# Minibinder design against a DUF4430 domain-containing protein

The target is a DUF4430 domain-containing protein.

Target sequence: MENEMLFGRPNSRTRINIDIFINFGNDEIFHKKIQAKPGISALDALAEVAQIDYLPDDSATAHHGAMVTGINGFKVDLHHFWMYYAFMNDQPGWSLPMCTPDSFAITGDCRLGWRYHTKADEADTLRYGPLYSSSCINKIRRCGRQF

Starting binder: DELKEFLKNATFEEILEFLKDLSPPDAELFYVIISAYEEKASSEEQKLIYLIGAAHYIKIYNRYQAEKLGNTEGSEKKAEEAEKVLEVLYEKAE

Co-folded model of the target and the binder:
Amino acid sequence: MENEMLFGRPNSRTRINIDIFINFGNDEIFHKKIQAKPGISALDALAEVAQIDYLPDDSATAHHGAMVTGINGFKVDLHHFWMYYAFMNDQPGWSLPMCTPDSFAITGDCRLGWRYHTKADEADTLRYGPLYSSSCINKIRRCGRQF
Amino acid sequence: DELKEFLKNATFEEILEFLKDLSPPDAELFYVIISAYEEKASSEEQKLIYLIGAAHYIKIYNRYQAEKLGNTEGSEKKAEEAEKVLEVLYEKAE
């Protein structure tokens, strides 16, 4: 949207920057930054950078929320499940959205973190966010002062 | 103790009903998992996968409420109960 006023012309209202991180449960984090219109869902943002599986995947239930069951072939199973987290610029850390990813509308710049969870990493994720690994935490504890 | 004995003898449907009692009414993802269990799970393995996922979600949600939002003792208890559900479900998966 461009207007002819010389003052207050908005130049970034049609696009926001979203950093999308995917932690597959190893030391490598996939990262892409995208530009999107405000209001894009977390699910649609993920779909711009990854191949996703989700349920419900038919048109009869498409408007009632979605659960991500796979990203780039990493599917939920007896030992793994997907969760997403948001780091909004006006908040002091990662938060757990209380809605499904297709219902989470992104209206400003932010980071989204997707984690392929196991049972073992839940506490670390709550404390350090979705992008930390046990090996990284062990390096911090080894190098840092113990209190 | 008494809860874990109940869960060991419970059907998957009874476990799902117990998990519903641990979920706050606004936990949208949990209700999507329930819907997937009821409509899409066609094998015992799929039922177990969805129940494990639901229990993890409820545990994480209640831990987040307790640790990040300063929630009441109720959230800590619900997270502990979800942990017991997970223990039983993982035993069934073996």

All structures and changes in binding described here come from computation, not from measurement.

## Helix 3 and its neighbours on helix 4

Trial 1 makes the swaps I33L and Y50M in the starting binder, where I33 touches target M67 and Y50 lies against target L55 and M67. The pair is expected to reduce affinity, so the start remains the working design. M50 keeps the tyrosine's partners, but the pose shifts: L33 moves to target G65 and A66, and binder V32 loses target G65 and M67. This patch may be sensitive to side-chain shape, though neither swap can be singled out.

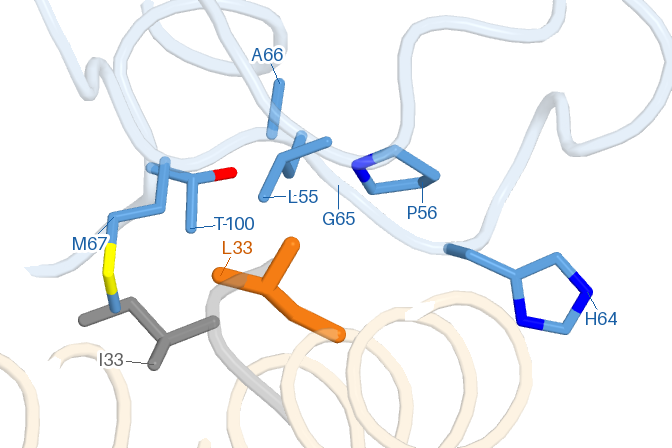
I33L near target G65, A66 and M67, with the old binder laid onto the new pose, the old side chain gray, the new one orange and target residues blue. Only one of the repeated predictions is pictured each time, with dashes for its possible hydrogen bonds; only those that persist from model to model count as bonds in the text.

Trial 2, K40H, replaces a binder lysine that forms a salt bridge with target D58. It is expected to enhance affinity and joins the working design. H40 rests against target L55, and binder Y61 gains contact with target L96. A ring covering a leucine may be worth more than a charge pair that competes with water.

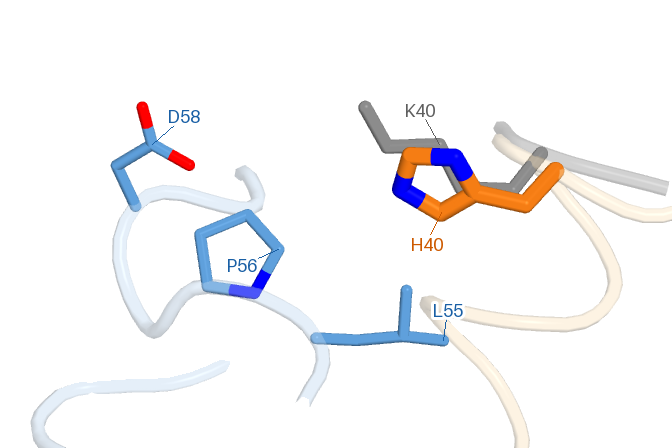
K40H with target L55, P56 and D58.

Trial 3 combines A36Q and L48P. Binder A36 only grazes target L55 and M67, while L48 touches target L78. Affinity is expected to fall sharply, and both swaps are dropped. Q36 brushes target P56 and H63 to G65, P48 has no lasting contact, and binder V32 and I33 lose target M67. Proline may distort helix 4, and glutamine may crowd the space that alanine occupied.

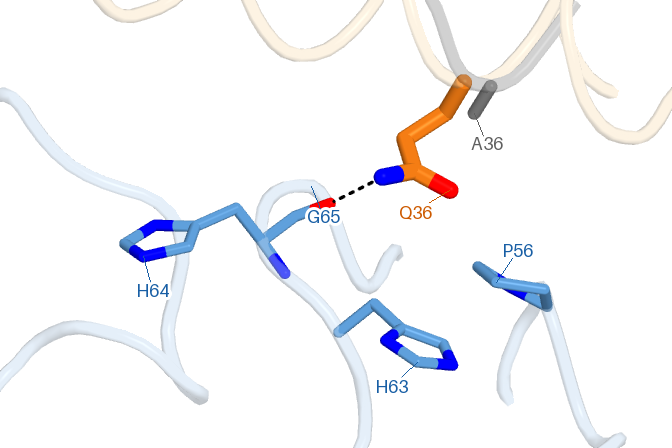
A36Q near target P56, H63, H64 and G65, with the old binder laid onto the new pose.

Trial 4 pairs E39D with E67K. Binder E39 touches target S59, and E67 just reaches target L126. With little change in affinity expected, the working design stands. D39 makes only glancing contacts, while K67 lies against target L126 and hydrogen-bonds to its backbone. Losses nearby, including binder I60's contacts with target M83 and L126, may offset that gain.

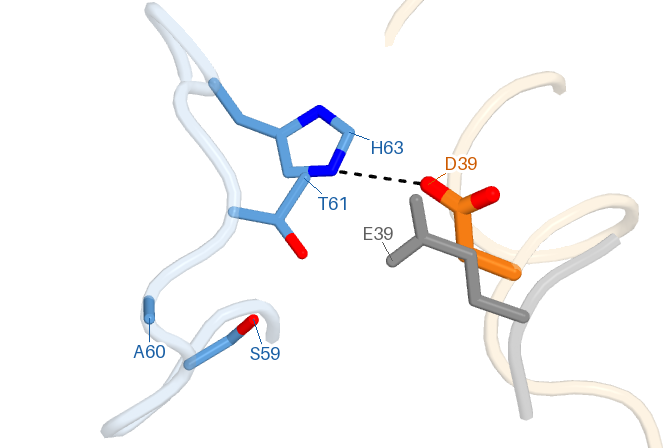
E39D with target S59, A60, T61 and H63.

## Along helix 4, from target L78 to L126

Trial 5 tries D26W and Y64D. Binder D26 skims target M98, and Y64 spans target S95, L96 and L126. The swaps are expected to leave affinity about the same and are not kept. W26 still only skims its neighbour, and D64 retains target L96 alone. A new hydrogen bond from binder Y61 to the backbone of target P97 may help compensate for the lost ring.

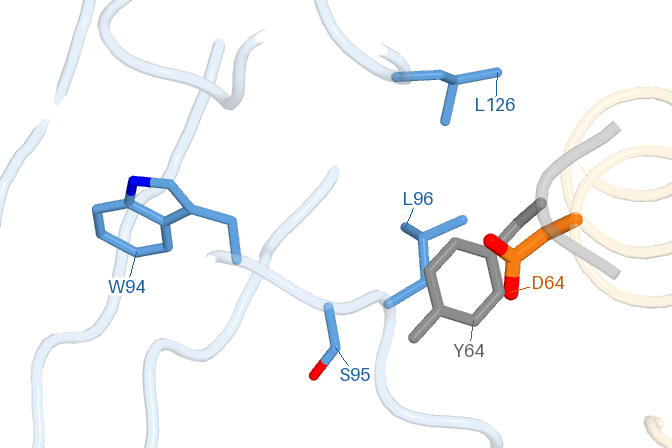
Y64D with target W94, S95, L96 and L126.

Trial 6, E45K with L48I, changes two binder residues that both lean on target L78. This is expected to reduce affinity and is set aside. Neither new side chain holds a consistent contact, and binder R63 loses target L126. Uncovering the hydrophobic target L78 is a plausible cost, but the two swaps cannot be separated.

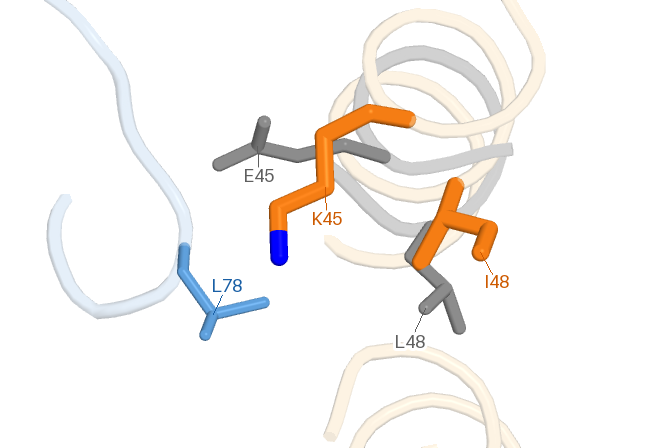
E45K and L48I beside target L78.

Trial 7 makes Y31F and Y61H. Binder Y31 has no regular partner on the target, whereas Y61 touches target L96 and M98. Enhanced affinity is expected, and both swaps carry forward. F31 stays out of contact, H61 keeps the same partners, and binder V32 gains target A66. A smaller ring at 61 might let the binder settle more closely, but the contacts do not show which swap helps.

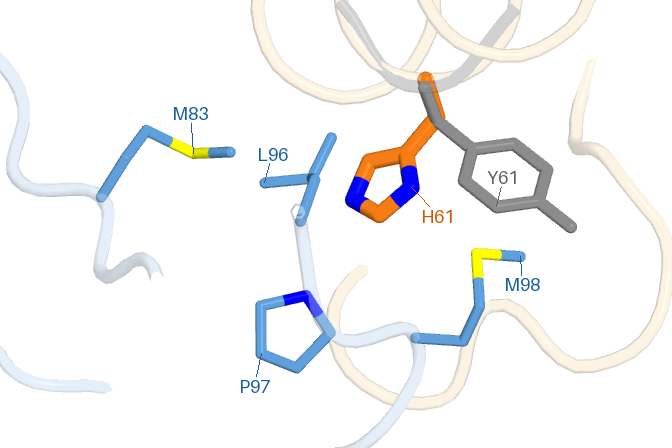
Y61H with target M83, L96, P97 and M98.

Trial 8 is K68R, at a binder lysine that hydrogen-bonds to the backbone of target L126. Expected affinity hardly moves, so lysine stays. Arginine keeps that bond and adds one to the backbone of target W94. The extra bond may only repay the cost of displacing water and fixing a flexible side chain.

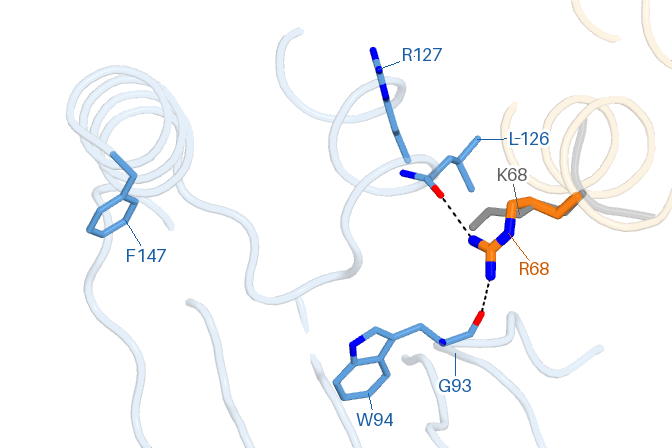
K68R with target W94, L126 and R127.

Trial 9 brings together L29G and G53V. Binder L29 touches target T100, and G53 makes no stable contact. The pair is expected to enhance affinity, and the working design takes both. G29 only brushes target M98 and T100, while V53 now meets target F81; binder Y57 loses a hydrogen bond to the backbone of target W82. Valine plausibly fills a gap beside the aromatic ring, although removing the leucine may also contribute.

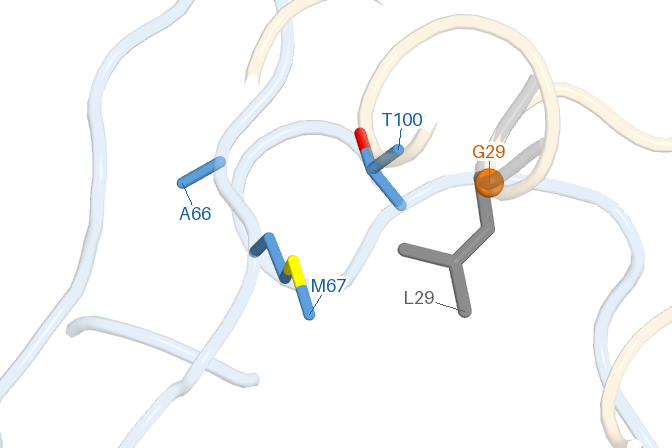
L29G with target A66, M67 and T100.

Trial 10 tests Y64K. The binder tyrosine contacts target S95, L96 and L126, and by now also hydrogen-bonds to the backbone of target L96. The swap is expected to reduce affinity and is discarded. K64 touches only target L96, and binder K68 loses its bond to target L126. Since the earlier Y64D pair spares that bond, the cost may come from losing the ring and the neighbouring bond together.

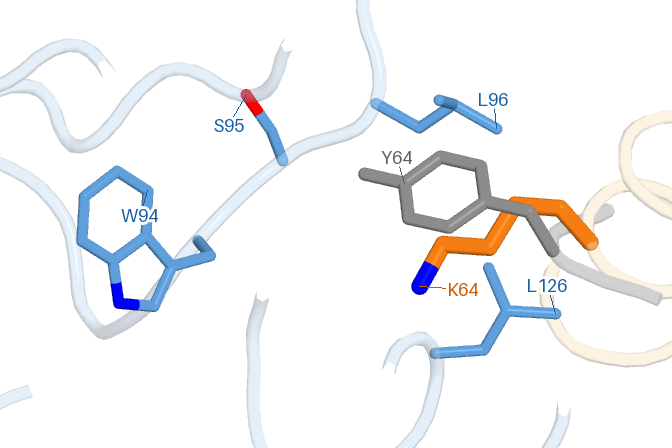
Y64K with target W94, S95, L96 and L126.

## The edges near target L55, C99 and L78

Trial 11, H40F, exchanges the binder ring that sits against target L55. No real change in affinity is expected, and histidine remains. F40 touches target L55 and P56. Either ring seems able to cover this surface, with little to gain from the more hydrophobic one.

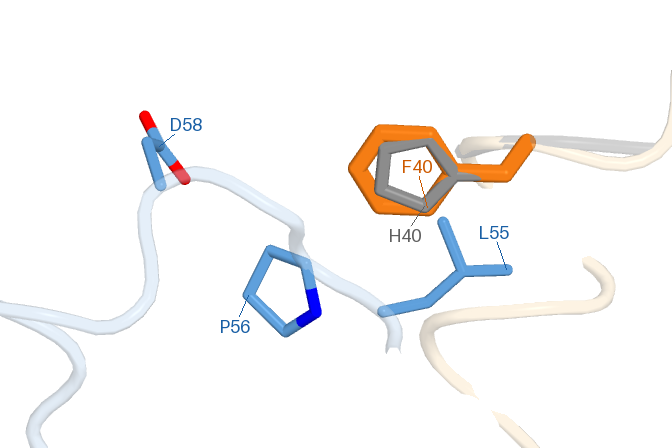
H40F with target L55, P56 and D58.

Trial 12 combines E28D and Y64L. Binder E28 touches target C99 and shares a backbone hydrogen bond with target M98, while Y64 spans target S95, L96 and L126. Reduced affinity is expected, so neither is adopted. D28 keeps only the backbone bond, L64 touches only target L96, and binder K68 again loses its bond to target L126. The resemblance to Y64K suggests that hydrophobicity alone cannot replace tyrosine's reach, though E28D may share the cost.

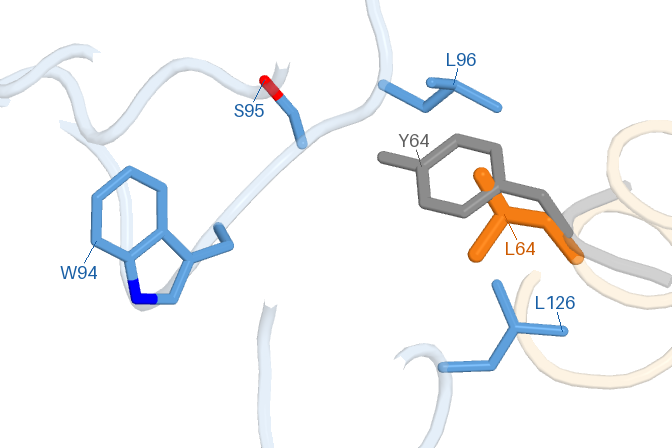
Y64L with target W94, S95, L96 and L126.

Trial 13 makes E39K and E45Q. Binder E39 now lies near the similarly charged target D58, and E45 rests on target L78. Together they are expected to reduce affinity, and both glutamates stay. K39 finds no lasting partner, Q45 scarcely reaches target L78, and binder V32 loses target G65 and A66. Any relief of charge repulsion appears to be outweighed by the looser fit.

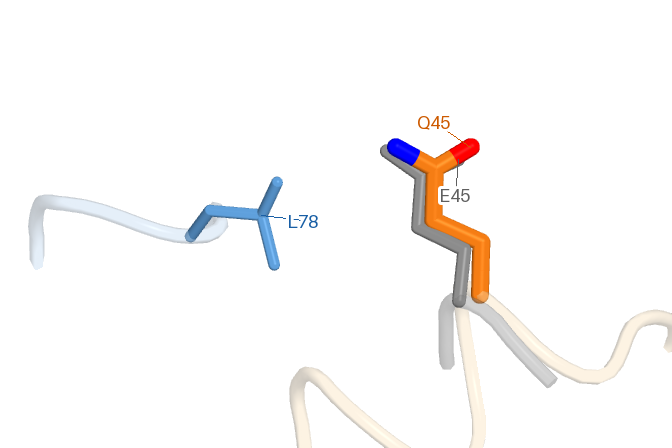
E45Q beside target L78.

Trial 14 pairs E28D with K68F. Binder E28 contacts target M98 and C99, and K68 bonds to the backbone of target L126. Affinity is expected to hold roughly level, and the working design is unchanged. D28 loses target C99, F68 lies against target L126, and binder Y64 loses its hydrogen bond to target L96. Nonpolar contact with target L126 may stand in for the lysine's bond.

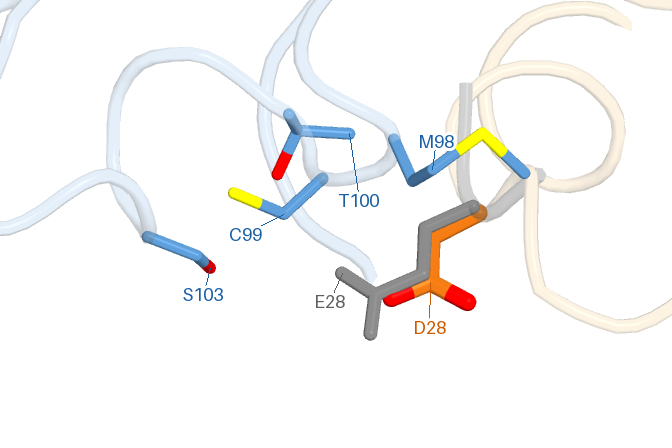
E28D with target M98, C99, T100 and S103.

## The charged patch at target K119 and E122

Trial 15 tries E28D with H56N. Binder E28 adjoins target M98 and C99, while H56 touches target F81 and K119 and hydrogen-bonds to target E122. The expected affinity is about the same, and neither swap is retained. D28 is left with faint contacts, and N56 keeps only target F81. A new salt bridge between binder R63 and target E122 may make up the difference.

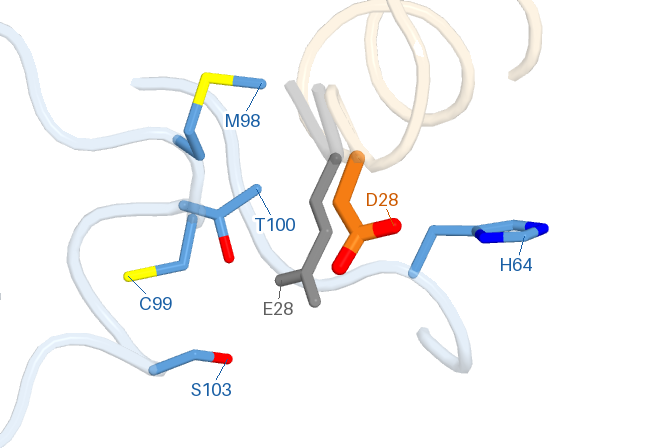
E28D with target H64, M98, C99 and T100.

Trial 16, K59E, reverses the charge of a binder residue salt-bridged to target E122. It is expected to make little difference to affinity, so K59 stays. E59 bridges to target K119 instead, while sitting close to the negative target E122. Because this patch offers both charges, either sign can apparently find a partner.

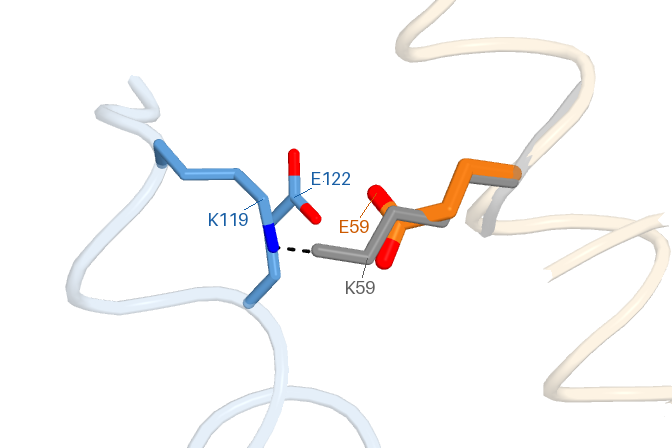
K59E with target K119 and E122.

## The surface around target M83 and M67

Trial 17 makes Y57I and Q65R. Binder Y57 lies against target M83, and Q65 grazes target M98. The combination is expected to reduce affinity and is left out. Both new residues keep the same neighbours, but binder V32 loses target M67, and binder Y64 and K68 lose their hydrogen bonds to the target backbone. The cost may therefore lie in how the whole binder is seated.

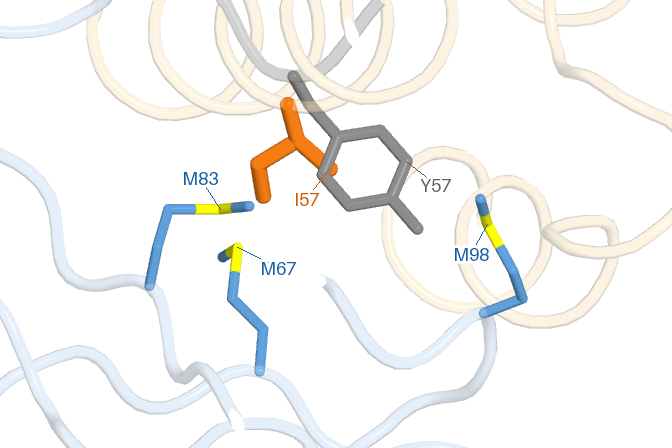
Y57I with target M67, M83 and M98.

Trial 18 combines F31S and V32N. Binder F31 has no persistent target contact, while V32 nestles against target G65, A66 and M67. Affinity is expected to drop, and the working design stands. S31 remains out of contact; N32 touches target G65 and hydrogen-bonds to its backbone but loses the other partners. The polar bond probably does not replace valine's nonpolar fit, and serine may also weaken helix 3.

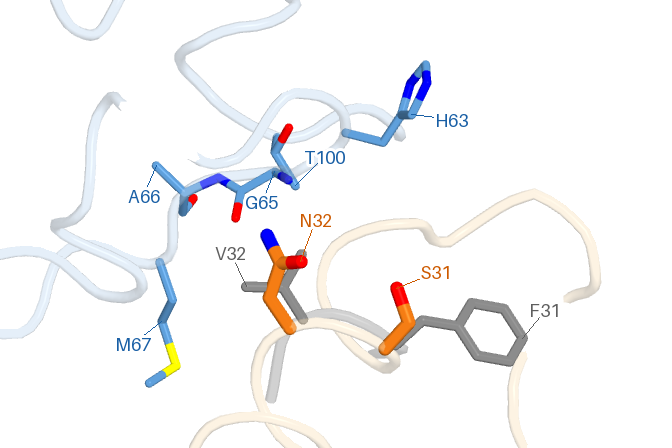
V32N and F31S with target G65, A66 and M67.

## The whole interface

The best design overall carries Y31F, K40H, Y61H, L29G and G53V. Together, these swaps are expected to enhance affinity greatly over the start, and the interface is predicted with confidence.

Final binder: DELKEFLKNATFEEILEFLKDLSPPDAEGFFVIISAYEEHASSEEQKLIYLIVAAHYIKIHNRYQAEKLGNTEGSEKKAEEAEKVLEVLYEKAE

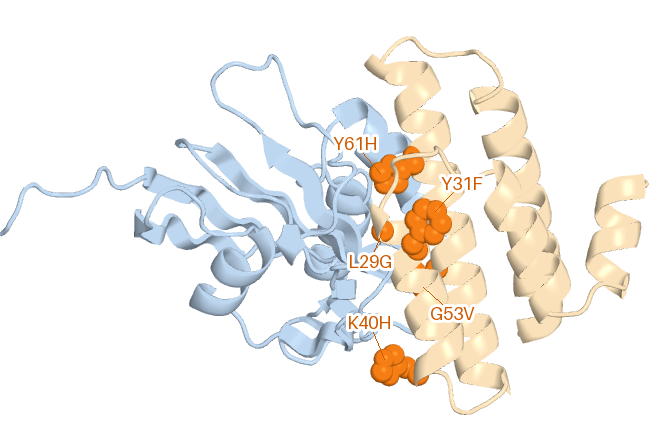
The final complex, with the target pale blue, the binder pale orange and side chains that differ from the start as orange spheres.

The predictions favor a largely nonpolar face on binder helices 3 and 4. Compact, branched V32 and I33, along with aromatic Y50, cover the area around target M67, and a histidine or phenylalanine at binder position 40 covers target L55. Binder E45, L48, I49 and A93 surround target L78, while hydrophobic V53, Y57 and I60 meet the target's F81 and M83 patch. V53 is favored together with G29, and H61 together with F31, so their individual value is unknown.

Near target L96 and L126, the predictions favor binder Y64, backed by a residue at 68 that reaches target L126, whether lysine, arginine or phenylalanine. They are more tolerant beside target K119 and E122, where binder position 59 accepts either charge.

They disfavor changes that uncover target L78, pull binder V32 off its patch, or release target L126 from binder positions 64 and 68 at once. Proline within helix 4 is also suspect, though it appears only alongside a larger residue at 36. In these models, an added hydrogen bond or salt bridge is seldom enough to improve a design, and preserving close nonpolar fit is the safer guide.